# Side-chain substitutions in a minibinder against a phage protein

A small helical protein rich in both acidic and nonpolar residues poses a problem of chemical matching: a binder must cover exposed hydrocarbon without crowding it or burying unpaired charges. The target here was a phage protein of this kind, possibly a single domain of a larger chain, and the binder was a 93-residue minibinder. All structures and outcomes below were predicted by computation, and none was checked by experiment.

Target sequence: MANKEILVQRLMLKGFIAEAEIEDEVEDFRAQFQMIINQAKELGDKEHSAVIMAMTLIGLDLADESGV

Starting binder sequence: SPISELALTIAIIIAHIAMNIALVKFLEKYAKEKGSEIAKELIKVTKRLVSQAIDQMDAIKEEAEENGEGDSQARQLFEIYRQIKREFEREVQ

The two are predicted to dock like this:
């Protein structure tokens, strides 16, 4: 159930990114975030937990903002 | 790991919900200012995903309470979840 909706969201988000003409910029940032996550995983469980907590804090800050 | 498996699961779902709320807020502004049918449809899908994540989290919370789990990390994260759930309910209206 959730996997199908995530697939739909991913495809629609890629379409939006293309419409907005920001594909290259989005991929540049996505790759940097993925590299940070991967580096934390390689360092150990503590660092992996820390990057998850950091992402959670960022998500909360973004949700609290209006119009950015 | 210094963080319990339950607490880590809760944090991942909070991050998912929070980031999707931020996405909805951004897309709503974009659709009003620029007009975008893709953005409007993406908002609908995103809200459904948040609703599903809320149902999942509510089930996790109910199960934890039934089992008498005293994990203080999970309890603190459930409070954060309550706040972000309230914000989503406000946004859905």
């Amino acid at each position: 159930m959730a996997n199908k909706e995530i697939l739909v969201q991913r495809l629609m988000l890629k379409g939006f990114i293309a419409e907005a003409e920001i594909e290259d910029e989005v991929e540049d940032f996505r790759a940097q975030f993925q590299m940070i996550i991967n580096q934390a995983k390689e360092l150990g469980d503590k660092e992996h937990s820390a990057v998850i907590m950091a992402m959670t804090l960022i998500g909360l800050d973004l949700a609290d903002e209006s119009g950015v | 790991s210094p963080i319990s498996e339950l607490a880590l699961t809760i944090a991942i779902i909070i991050a998912h919900i929070a980031m999707n709320i931020a996405l909805v807020k951004f897309l709503e502004k974009y659709a009003k200012e620029k007009g975008s049918e893709i953005a409007k449809e993406l908002i609908k899908v995103t809200k459904r995903l948040v609703s599903q994540a809320i149902d999942q989290m509510d089930a996790i919370k109910e199960e934890a309470e039934e089992n008498g789990e005293g994990d203080s990390q999970a309890r603190q994260l459930f409070e954060i979840y309550r706040q972000i759930k309230r914000e989503f309910e406000r946004e859905v209206q």

The starting design could not be placed on the target with confidence. It served as the first lead, and each candidate was made by mutating the current lead and was then compared with it.

## 1. A39→V/L49→F

The A39→V/L49→F candidate ranked worse than the starting design, which remained the lead. Both mutations enlarged nonpolar side chains in the binder's second helix. Neither design had a reliable position on the target, so no contacts could explain the difference.

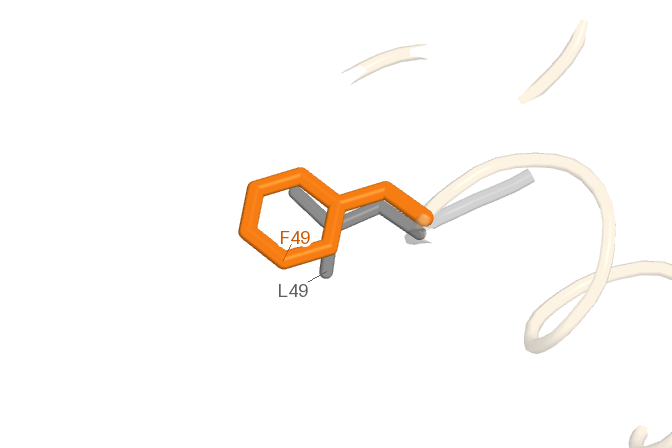
L49→F, with the old binder superimposed on the new pose and no target residue near enough to draw; close-ups show the old side chain in gray, the new one in orange and target residues in blue. Each close-up shows one of several predicted models, with close polar atoms joined by dashes; a bond that most other predictions lack is treated as absent in the text.

## 2. A15→L/A18→S

With A15→L/A18→S, predicted binding was improved, and the candidate became the current lead. A defined complex now appeared, with the binder's first helix against the target. L15 rested on target M55 and T56, and S18 on target G59 and L60. Leucine plausibly supplied nonpolar surface that alanine lacked, while serine was small enough for a close approach to the glycine. Their separate contributions were not resolved.

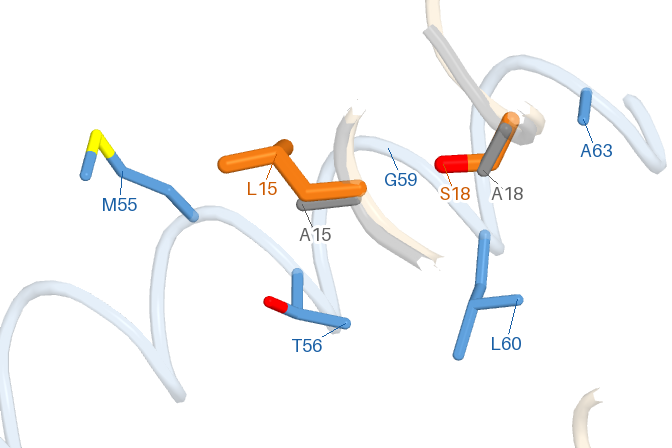
A15→L and A18→S with target M55, T56, G59, L60 and A63.

## 3. I3→R/I21→R

Predicted binding was essentially unchanged by I3→R/I21→R, and the lead was kept. Binder I3, in the N-terminal loop, had lain against target S49 and M53, whereas R3 found no stable partner. In the first helix, R21 only grazed target A63, which I21 had covered. Binder P2 also left target K46, while binder K25 gained contact with target S66. The lost contacts may have mattered little, or been offset by the gain.

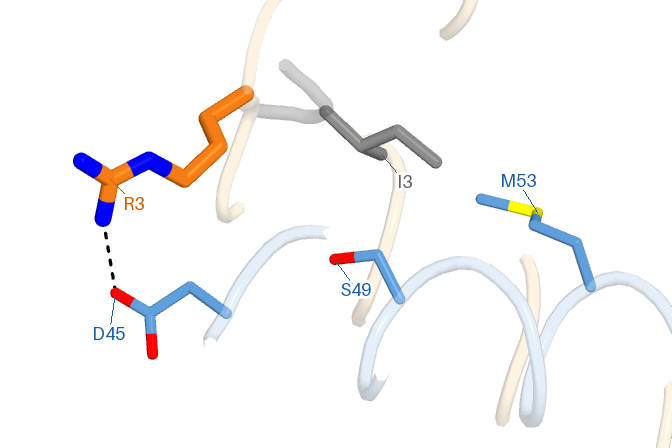
I3→R with target D45, S49 and M53.

## 4. I12→L/L27→E

I12→L/L27→E ranked far worse than the current lead and was discarded. The binder no longer docked reliably. Both positions were in the first helix, where I12 had only brushed target I52 and L27 had packed against target F16. Placing a carboxylate beside an aromatic ring was the more obvious chemical cost, although the altered branching at position 12 could also have contributed.

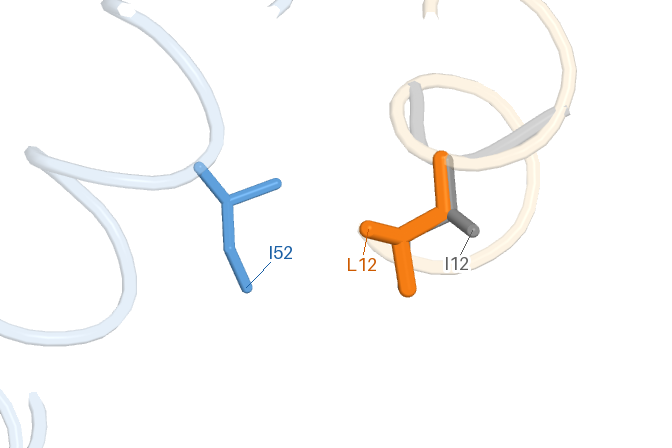
I12→L with target I52, the variant being superimposed on the earlier design's pose.

## 5. L15→W/K25→M

The modelled interface deteriorated sharply with L15→W/K25→M, so neither mutation was kept. No dependable pose remained. In the lead, binder L15 had fitted against target M55 and T56, and binder K25 had donated a hydrogen bond to the backbone of target A63. Tryptophan may have been too bulky for the leucine's place, and methionine could not replace the lysine's amino group as a donor.

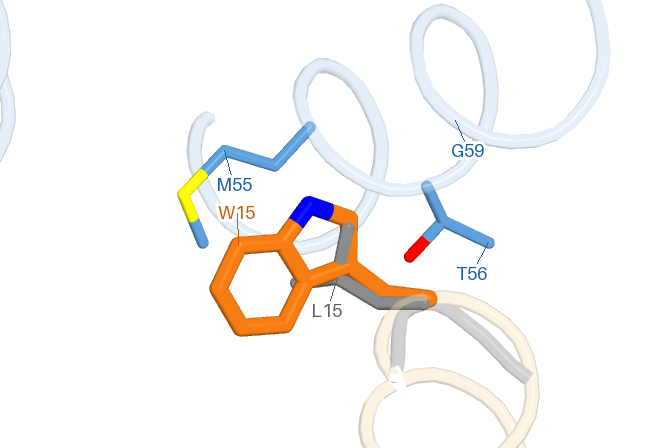
L15→W with target M55, T56 and G59.

## 6. S36→Y/V45→R

S36→Y/V45→R was expected to reduce affinity greatly and was not adopted. The placement of the binder again became uncertain. Binder loop residue S36 had been hydrogen-bonded to target E19, and V45, in the second helix, had nestled against target V8, Q9 and M12. Tyrosine would hold its hydroxyl much farther out than serine, and arginine would bring bulk and charge to a largely nonpolar patch. Either could have disrupted docking.

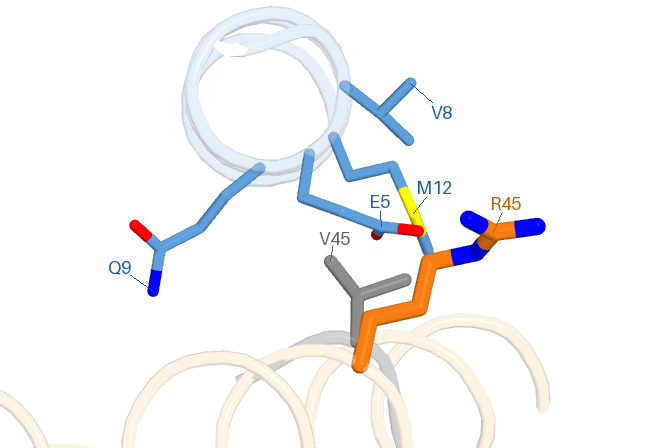
V45→R with target E5, V8, Q9 and M12.

## 7. E87→K

The single mutation E87→K improved the modelled interface and was carried forward in a new lead. In the binder's third helix, E87 had placed a negative charge close to target D64, itself acidic. K87 formed a salt bridge with that aspartate and lay against both it and target A63. Replacing repulsion with attraction was the most likely source of the gain.

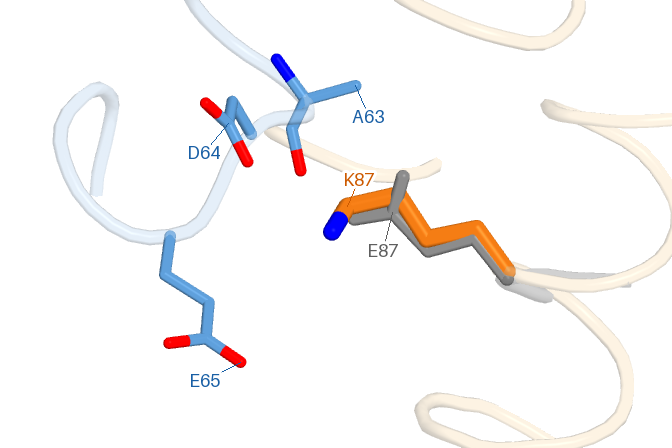
E87→K with target A63, D64 and E65.

## 8. I38→M

I38→M reduced predicted binding, leaving the lead as it was. In the binder's second helix, methionine met the same target residues as isoleucine: G15, F16 and E19. Nearby, however, binder E41 lost contact with target M12. The compact, branched isoleucine may have seated this helix better than a longer, more flexible chain did.

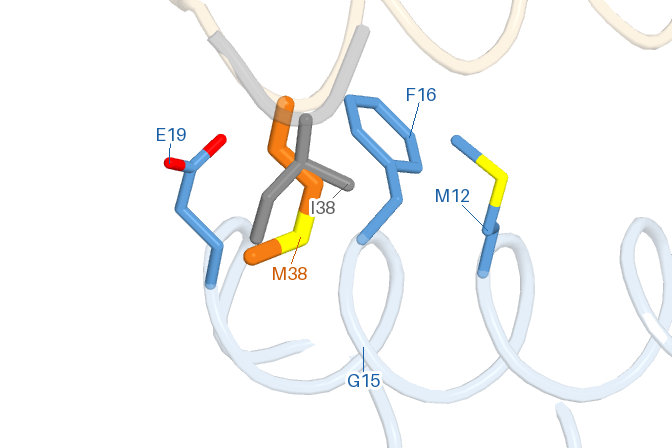
I38→M with target M12, G15, F16 and E19.

## 9. Y30→E

Y30→E ranked far worse and was set aside. Position 30, in the binder's first helix, touched target F16 both before and after, so the contact partner alone did not explain the loss. The chemistry suggested a reason: an aromatic ring suited to covering phenylalanine had given way to a carboxylate, which is costly to shield from water and may also have been repelled by target E19.

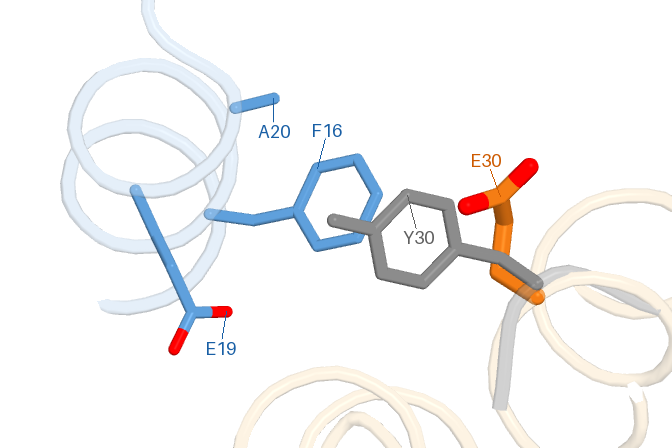
Y30→E with target F16, E19 and A20.

## 10. A22→M

With A22→M, predicted binding was strongly reduced, and the current lead stood. Like the alanine, M22 in the first helix lay against target L62. One turn away, binder K25 lost its hydrogen bond to the backbone of target A63, and a new bond from binder Q52 to target N3 did not compensate. The longer side chain probably shifted helices that alanine had allowed to sit close together.

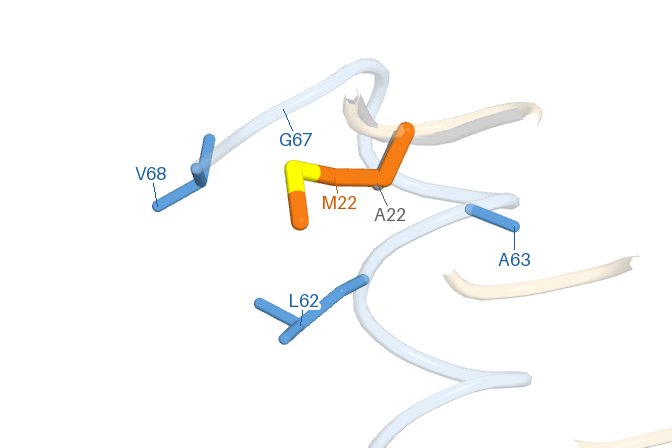
A22→M with target L62, A63, G67 and V68.

## 11. F26→M/K87→Q

F26→M/K87→Q was expected to reduce affinity and was not retained. Binder F26, in the first helix, had packed against target F16, but M26 made no persistent contact. Binder Q87 stayed against target A63 and hydrogen-bonded to its backbone, but gave up the salt bridge to target D64. An aromatic contact and a charge pair thus disappeared together, and the cost could not be divided between them.

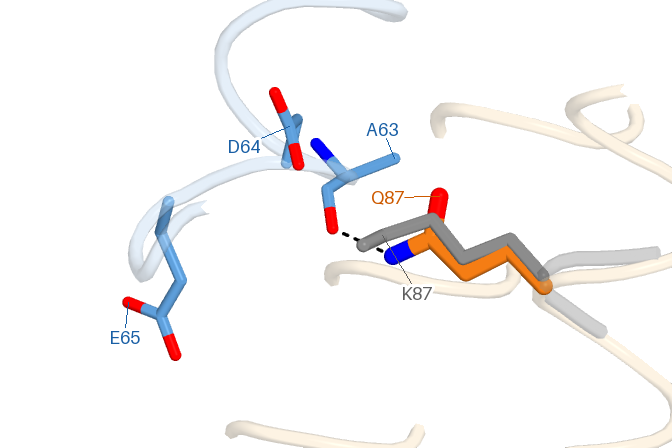
K87→Q with target A63, D64 and E65.

## 12. I38→R/E91→N

The modelled interface deteriorated markedly with I38→R/E91→N, and the lead did not change. Binder R38 kept the isoleucine's contacts with target G15, F16 and E19 and added a salt bridge to E19. In the third helix, N91 reached target V68, where E91 had lacked a regular partner. Elsewhere, binder I21 and K25 lost their hold on target A63, and binder E41 left target M12. As with methionine, a long side chain at position 38 may have displaced the binder, though a role for N91 was not excluded.

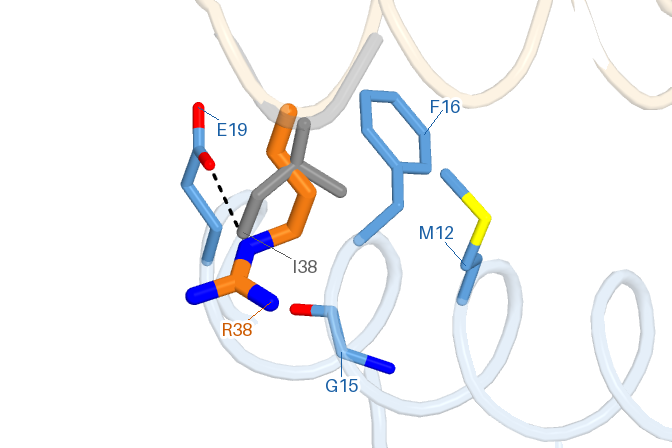
I38→R with target M12, G15, F16 and E19.

## 13. L23→N/V45→S

L23→N/V45→S ranked far below the current lead and was dropped. The complex could no longer be modelled with confidence. Binder L23, in the first helix, had made only glancing contact with target Q9 and L13, while binder V45 had covered target V8, Q9 and M12. Both mutations substituted polar groups for hydrocarbon, which probably weakened packing at the interface or within the binder itself.

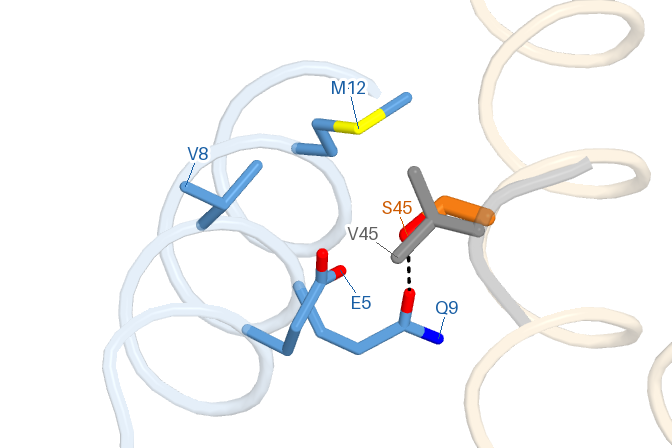
V45→S with target E5, V8, Q9 and M12.

## 14. A53→Y/E91→L

A53→Y/E91→L was expected to enhance affinity, and both mutations passed into the new lead. In the binder's second helix, Y53 just reached target I6, whereas alanine had made no lasting contact. Neither glutamate nor leucine at binder position 91 engaged the target consistently. These contacts explained little. Added nonpolar surface or the removal of a negative charge near an acidic target may have helped.

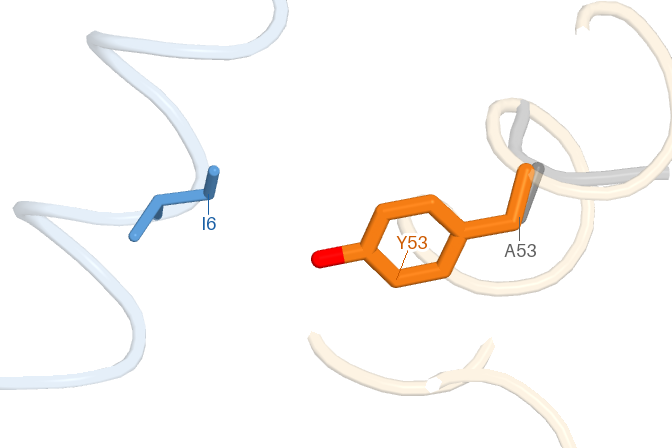
A53→Y with target I6.

## 15. V45→Q

Predicted binding was reduced by V45→Q, which was not carried forward. Glutamine kept the valine's contacts with target V8, Q9 and M12 and added hydrogen bonds to the side chain and backbone of target E5. However, binder E41 parted from target M12, binder L42 from target Q9, and binder L8 from target S49. Together with the arginine and serine candidates, this suggested that compact nonpolar packing was worth more at position 45 than added polar bonds.

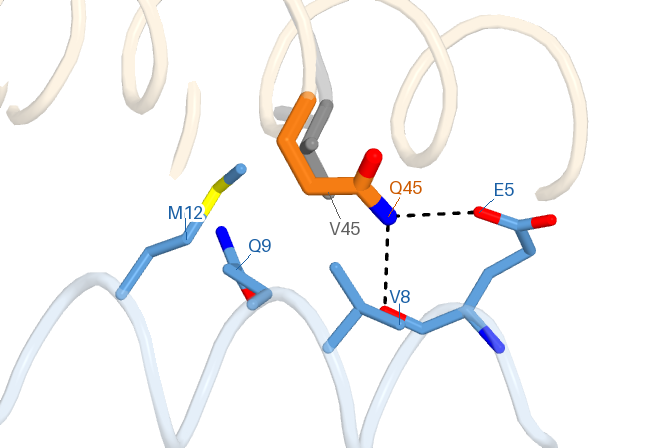
V45→Q with target E5, V8, Q9 and M12.

## 16. I80→M

I80→M ranked about the same as the current lead, which was retained. In the binder's third helix, I80 had packed against target L60, while M80 touched target L57 and L60 only lightly. Binder L8 also lost contact with target S49. The neutral result suggested that this position could tolerate a differently shaped nonpolar side chain.

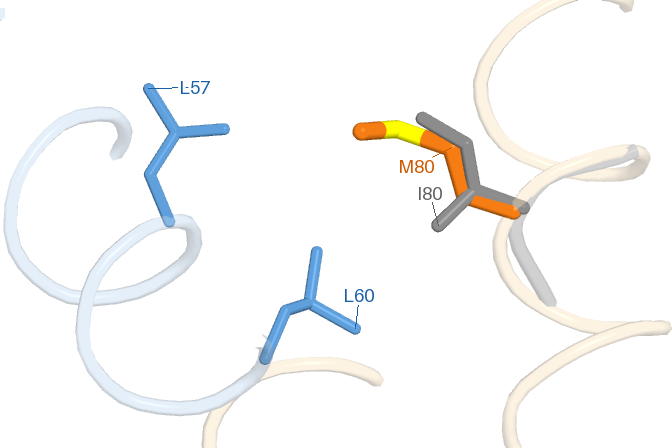
I80→M with target L57 and L60.

## 17. A22→G/S36→T

A22→G/S36→T greatly reduced predicted binding and was rejected. Binder G22 only skimmed target L62 and A63, where alanine had rested on L62. Binder T36 lost the serine's hydrogen bond to target E19 and scarcely touched it. Binder I38 also left target E19, although binder M19 gained contact with target I58. Glycine removed a packing methyl group and may have destabilized the helix, while threonine's branch may have misaligned the hydroxyl. Neither effect was isolated.

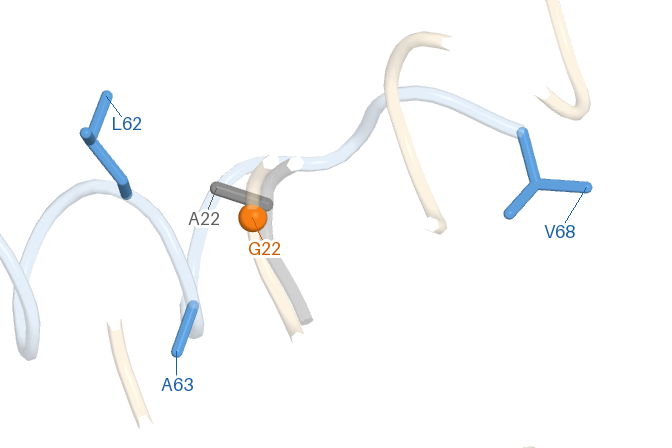
A22→G with target L62, A63 and V68.

## The final design

The best design overall was candidate 14, carrying A15→L/A18→S/A53→Y/E87→K/E91→L. It ranked far better than the starting design, and its interface was predicted with confidence.

Final binder sequence: SPISELALTIAIIILHISMNIALVKFLEKYAKEKGSEIAKELIKVTKRLVSQYIDQMDAIKEEAEENGEGDSQARQLFEIYRQIKRKFERLVQ

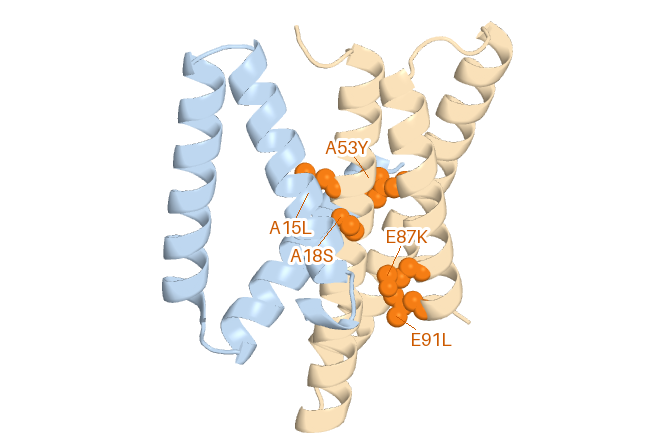
The whole final complex, with the target in pale blue, the binder in pale orange and the side chains that differ from the start as orange spheres.

## What the predictions favored

The predictions favored closely fitted, mostly nonpolar side chains over two helical regions of the target. Along target M55 to A63, they favored a binder helix with leucine at position 15, a small residue at 18 and alanine at 22. Around target F16, they favored aromatic or nonpolar cover from binder F26, L27, Y30 and I38, with compact V45 against target V8, Q9 and M12. The support was most direct at positions 22, 30, 38 and 45, where single mutations were compared.

The favored polar contacts were binder S36 with target E19, binder K25 with the backbone of target A63, and a lysine at binder position 87 beside target D64. That lysine remained against the aspartate in the final model, although the salt bridge was not evident there. Binder positions 3, 21 and 80 appeared more tolerant.

The models argued against acidic side chains facing target F16 or D64, longer side chains at binder positions 22 and 38, and polar ones at 45. A new hydrogen bond or salt bridge did not rescue candidates that lost neighboring contacts.